Interviewer: Which surface does this nanobody cover on its target, a NIPSNAP family protein from Dickeya?

The target sequence is: MMSVFQLRTYTLKTAAAASQYAEIWYRHIESLKLFHIATHGVFRPQENDRQVVALVSYADGVDIQATTLAYMSSDAFHADMAGFEMAMIENVEETQLVALPASPLQ

The starting nanobody is: EVQLLESGGGEVQPGGSLRLSCAASGFTSSFYMDSWYRQAPGKQREWVSHILQDGSTKYAESVKGRFTISRDNAKNTLYLQMSSLRAEDTAVYYCARLGISGGTSRFVWGQGTLVTVKP

Designer: It covers a largely helical face from target Q65 to H78, a patch around M86, and a strand running through V92 and E94. Every structure and every shift in binding here comes from computation, not measurement. Numbering is sequential along each chain, with no antibody scheme.

Interviewer: The start is our current lead. What happens with F31→K in CDR1, where the phenylalanine rests against target Q65?

Designer: It is predicted to be harmless, but no better, so the current lead stays. Lysine touches target Q65 and L69 and forms a salt bridge with D63. That charge pair may only compensate for the missing ring.

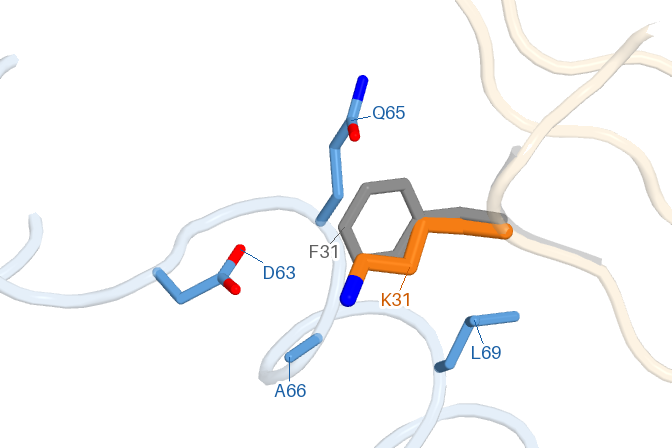
F31→K beside target D63, Q65, A66 and L69, with the old side chain gray, the new one orange and target residues blue. Here and below, any dashes link polar atoms that lie close in one sampled model; the text follows the consensus of the predictions, so the two can differ.

Interviewer: And Y32→I + K58→N? Binder Y32 grazes target L69, while K58 in CDR2 forms a salt bridge with target D75.

Designer: The pair comes out far behind in the prediction and is dropped. The binder has no reliable placement, so its contacts cannot be read. Asparagine cannot keep the salt bridge, but either replacement could be responsible.

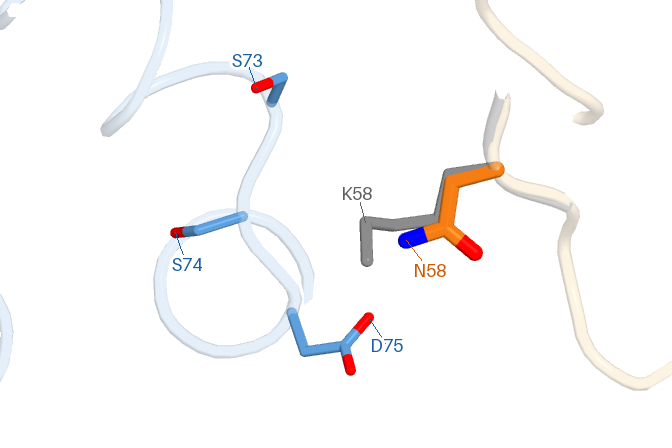
K58→N laid onto the earlier design's pose, near target S73, S74 and D75.

Interviewer: In CDR3, G103 shares a backbone hydrogen bond with target E94. What does G103→H do?

Designer: The modelled interface improves, making this the current lead. The backbone bond remains, binder R106 gains contact with target N91, and binder R45 loses its packing against E85. Histidine adds no contact itself, so perhaps it steadies a loop that glycine leaves flexible.

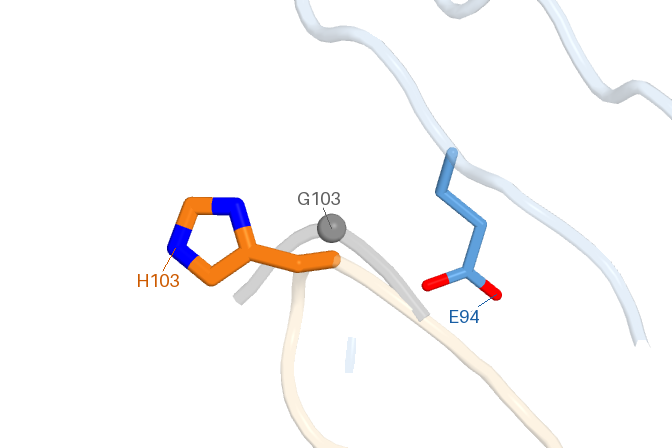
G103→H beside target E94.

Interviewer: How about I100→F? The isoleucine lies against target Q65, T68 and L69, with a backbone hydrogen bond to Q65.

Designer: That is predicted to be harmful, and isoleucine stays. The ring only skims target Q65 and E94, and binder F31 loses A66, although binder F107 gains M72. The larger side chain apparently fails to settle in these surroundings.

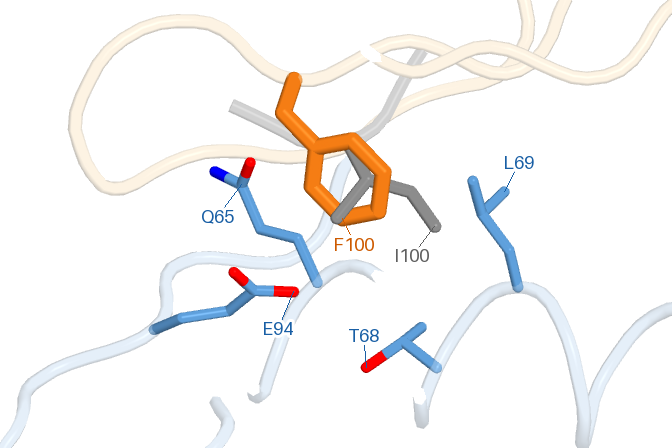
I100→F with target Q65, T68, L69 and E94.

Interviewer: Nearby, binder L98 touches target M72. How does L98→H fare?

Designer: The modelled interface deteriorates, so leucine is kept. Histidine still meets M72, but binder Q44 and R106 lose hydrogen bonds to the target backbone. A polar ring is probably a poorer partner for the greasy methionine.

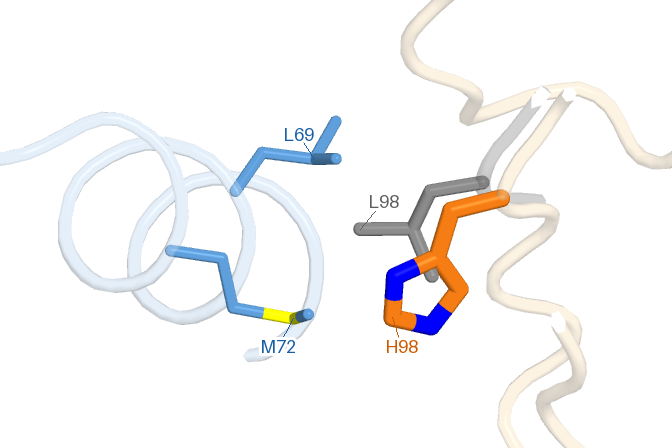
L98→H beside target L69 and M72.

Interviewer: What about F31→K + H103→P? Binder F31 now touches target Q65 and A66, and H103 has the backbone bond to E94.

Designer: Together they are predicted to be very harmful, and neither is adopted. Lysine touches target Q65 and L69 without a salt bridge. Proline keeps the E94 bond, but binder I100 loses its bond to Q65. This trial alone cannot apportion the damage.

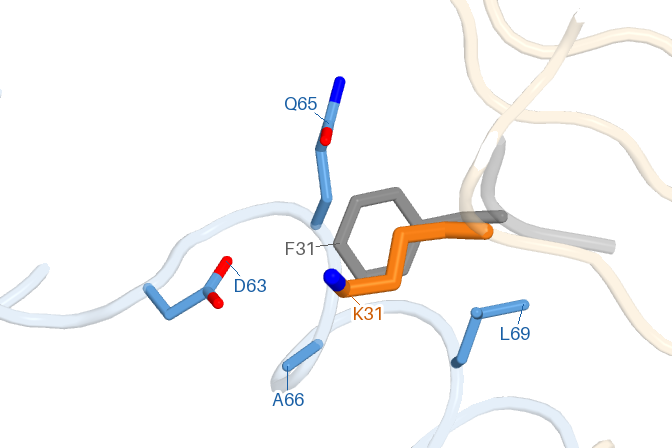
F31→K with target D63, Q65, A66 and L69.

Interviewer: Take L52→D + S105→E. Binder L52 contacts target S73. Binder S105 lies against target V92, pairs with its backbone and hydrogen-bonds to E94.

Designer: The modelled interface deteriorates sharply, leaving the current lead in place. Aspartate finds no lasting partner. Glutamate keeps the backbone pairing and forms a salt bridge with target R8, but the E94 bond goes. Lost packing at S73 and repulsion from E94 could both contribute.

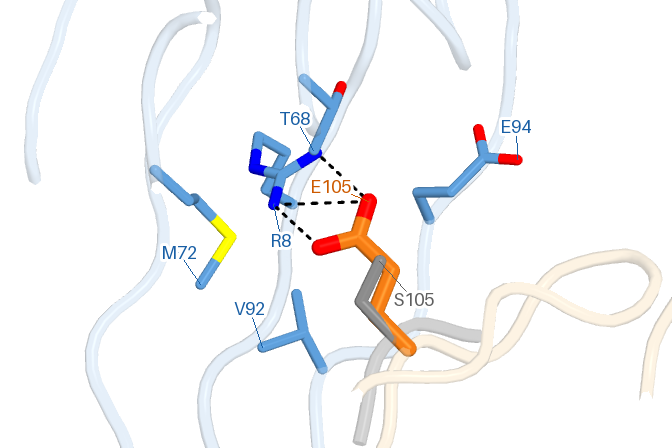
S105→E among target R8, T68, M72, V92 and E94.

Interviewer: Binder R106 hydrogen-bonds to the backbone of target E90 and touches N91. What follows from R106→K?

Designer: The prediction is about level, so arginine remains. Lysine merely brushes E90, which suggests that the arginine's contacts contribute little.

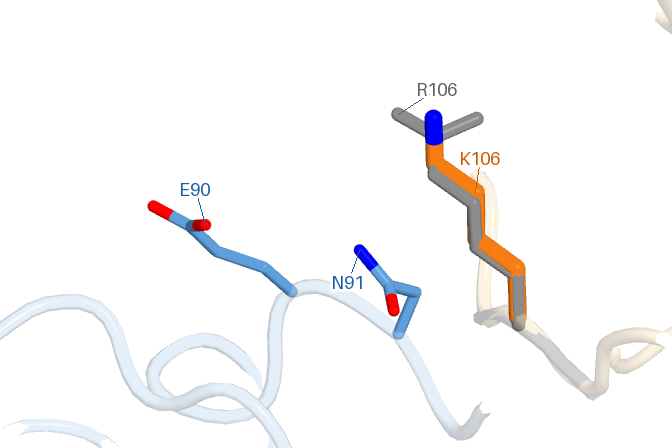
R106→K beside target E90 and N91.

Interviewer: And T104→Y, where threonine only grazes target N91, V92 and E94?

Designer: It is predicted to be harmless, without earning a place. Tyrosine makes similarly faint contact with target V92, E93 and E94. There seems to be room for a ring, but nothing to hold it.

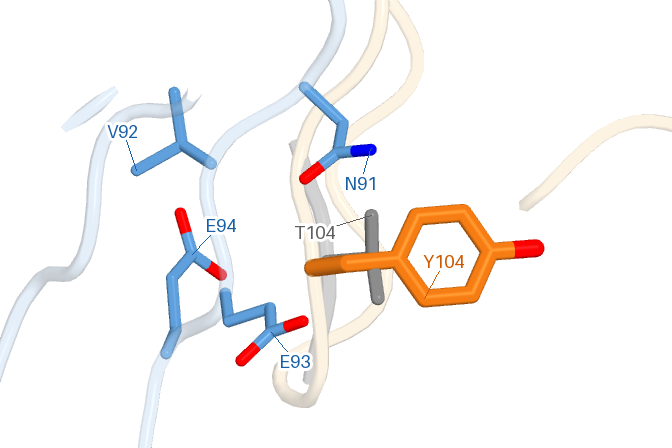
T104→Y along target N91, V92, E93 and E94.

Interviewer: What does H103→P do alone, at that backbone bond to target E94?

Designer: It comes out far behind in the prediction, so histidine stays. The bond survives, yet binder F31 loses target A66, and binder I100 and R106 lose hydrogen bonds. Proline's constrained backbone may distort CDR3, and it could account for the earlier result with F31→K.

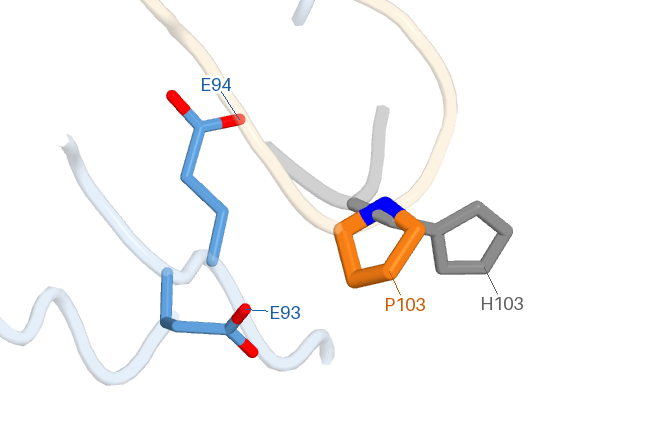
H103→P beside target E93 and E94.

Interviewer: Back at binder T104, with its light touch on the target strand, what about T104→S?

Designer: The modelled interface holds steady, and threonine is retained. Serine skims target N91 through E94. Binder R106 loses its E90 and N91 contacts while R45 regains packing against E85. Threonine's methyl group appears dispensable.

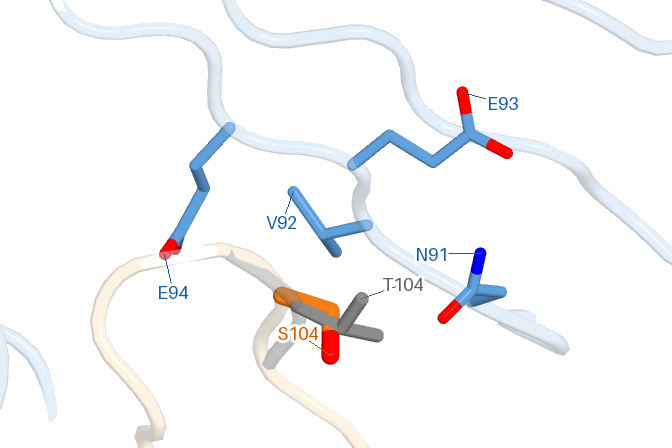
T104→S along target N91, V92, E93 and E94.

Interviewer: Consider F31→Y + L98→F. The old residues touch target Q65 and A66, and target M72, respectively.

Designer: The pair comes out ahead in the prediction and joins H103 in the current lead. Tyrosine keeps the old contacts, adds target D63 and L69, and hydrogen-bonds to D63. Binder F98 spans target L69 and M72, and binder F107 also reaches M72. Fuller coverage of the helix plausibly outweighs the hydrogen bonds lost by binder I100 and R106, though neither replacement can be credited separately.

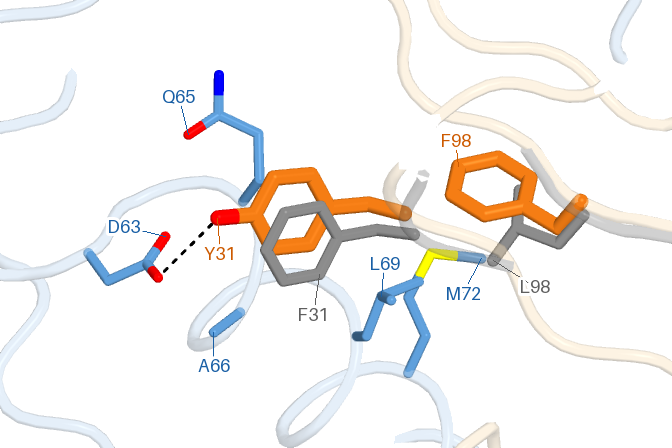
F31→Y + L98→F with target D63, Q65, A66, L69 and M72.

Interviewer: In this design, binder I100 rests against target Q65, T68 and L69. What does I100→F do here?

Designer: Here it is predicted to be helpful, and it is carried forward. The ring keeps those contacts and reaches target E94, although binder R45 loses its hydrogen bond and salt bridge to E85. Since the same replacement falls behind without Y31 and F98, those neighbours probably change how the ring can sit.

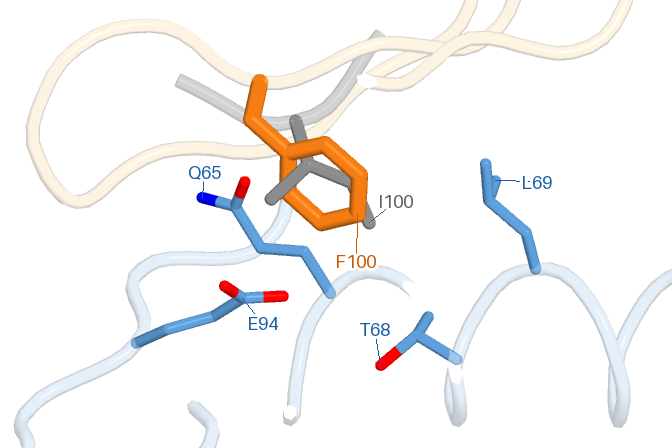
I100→F with target Q65, T68, L69 and E94.

Interviewer: How does Y32→L fare, given that the tyrosine hardly reaches target L69?

Designer: It comes out behind in the prediction and is set aside. Leucine makes firmer contact with L69, and binder R45 recovers its bonds to E85, but binder L52 loses target S73. Tyrosine may support the binder's own loops, though the contacts leave the cause unclear.

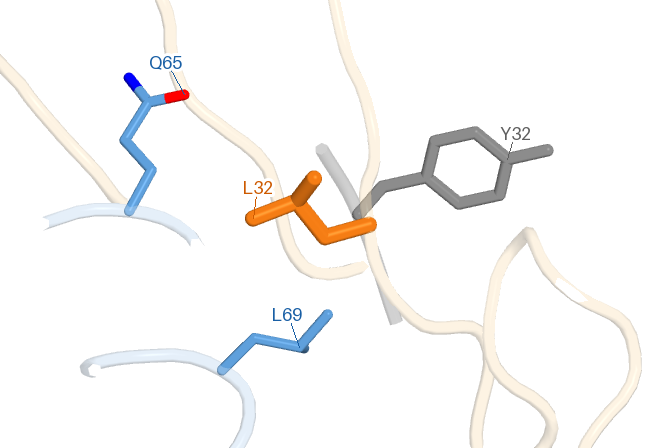
Y32→L beside target Q65 and L69.

Interviewer: Binder S105 still pairs with the backbone of target V92 and hydrogen-bonds to E94. What about S105→I?

Designer: That is predicted to be very harmful, so serine stays. Isoleucine keeps the backbone pairing and touches both residues, but the E94 hydrogen bond disappears, and binder F98 shifts from target L69 to M86. The site likely needs something small and polar beside the glutamate.

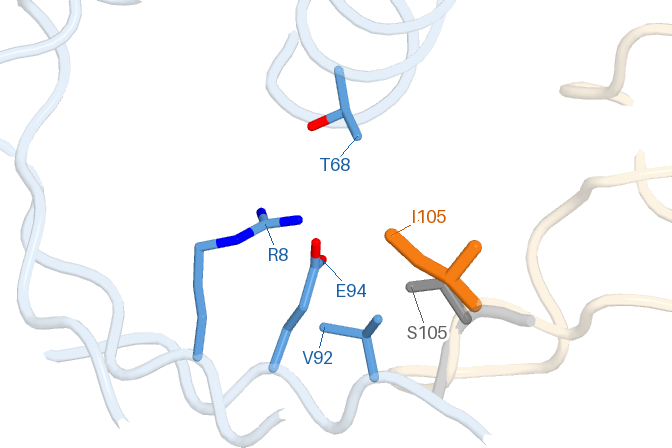
S105→I among target R8, T68, V92 and E94.

Interviewer: And M33→S in CDR1, where methionine lies against target S73?

Designer: The modelled interface deteriorates greatly, and methionine is kept. Serine only grazes target L69, and a restored salt bridge from binder R45 to E85 does not compensate. The short side chain presumably leaves a gap against the helix.

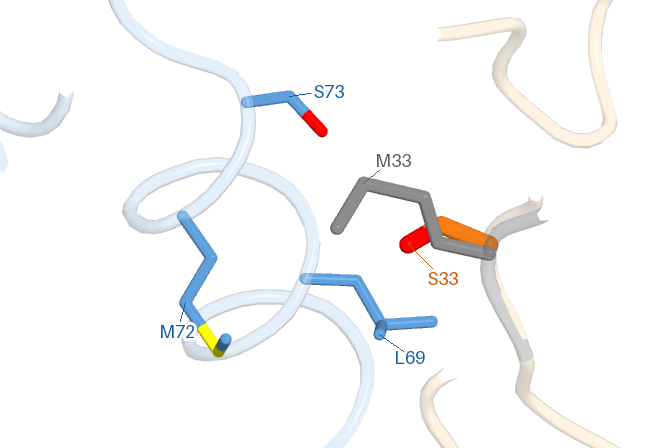
M33→S near target L69, M72 and S73.

Interviewer: What of Y31→M + F100→Q? Binder Y31 hydrogen-bonds to target D63 and touches Q65, A66 and L69, while F100 contacts target Q65, T68, L69 and E94.

Designer: This pair falls behind in the prediction, so both rings remain. Methionine gives up D63 but keeps the rest, and glutamine trades the ring's packing for a hydrogen bond to E94. Either loss might explain the result.

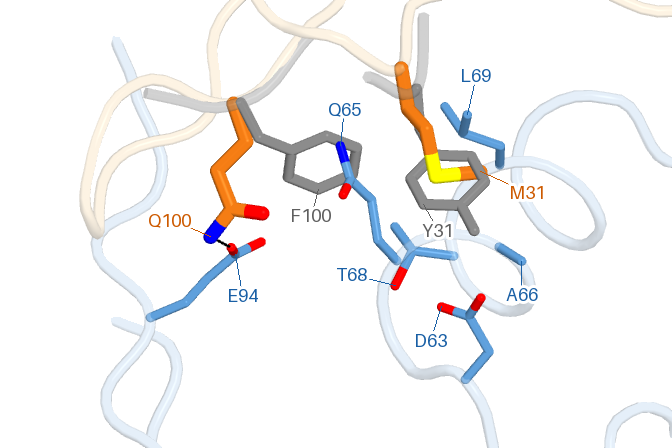
Y31→M + F100→Q with target D63, Q65, A66, T68, L69 and E94.

Interviewer: Binder T104 now touches target N91 and hydrogen-bonds to E93. What does T104→S do in this setting?

Designer: It is predicted to be harmless, and the current lead is unchanged. Serine rests against E93 without the hydrogen bond, and binder R106 loses N91. These contacts seem peripheral.

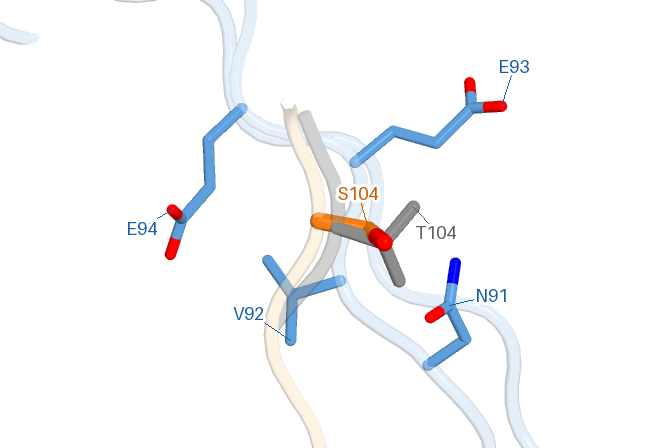
T104→S along target N91, V92, E93 and E94.

Interviewer: And G102→S, at a CDR3 glycine with no persistent target contact?

Designer: The prediction shows essentially no change, so glycine stays. Serine finds no stable partner either, and binder T104 loses its bond to target E93 at no apparent cost. The position probably lies clear of the interface.

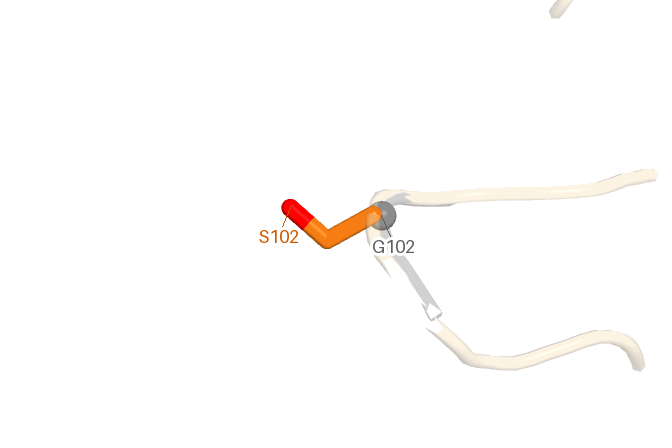
G102→S, with no target residue close enough to be drawn.

Interviewer: Which design ranks best overall?

Designer: The one carrying F31→Y + L98→F + I100→F + G103→H. It comes out far ahead of the start in the prediction, with a confidently modelled interface.

Its sequence is: EVQLLESGGGEVQPGGSLRLSCAASGFTSSYYMDSWYRQAPGKQREWVSHILQDGSTKYAESVKGRFTISRDNAKNTLYLQMSSLRAEDTAVYYCARFGFSGHTSRFVWGQGTLVTVKP

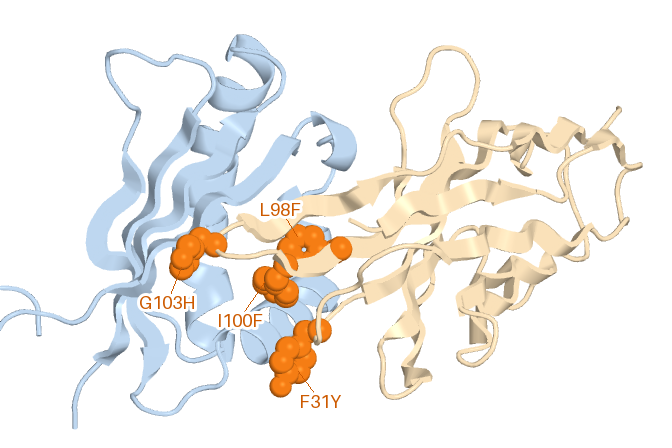
The whole final complex, with the target pale blue, the binder pale orange and the side chains that differ from the start as orange spheres.

Interviewer: What does this target want from a binder?

Designer: The predictions favor aromatic coverage of the target helix from Q65 to M72: binder Y31, which also bonds to target D63, together with F98, and F100 once those are present. They also favor methionine's reach at binder position 33. Along the target strand, they favor backbone pairing through binder H103 and S105, with a small hydroxyl side chain at 105 for target E94.

Binder Y37, F107 and W109 cover target M86, W47 meets target H78, and K58 pairs with target D75, although no trial isolates their contributions. Binder positions 102, 104 and 106 tolerate the replacements tried.

The predictions argue against proline at 103, bulk at 105, serine at 33, histidine at 98 and leucine in place of Y32. They also caution against giving up packing for a new salt bridge or hydrogen bond, and against judging a side chain apart from its neighbours.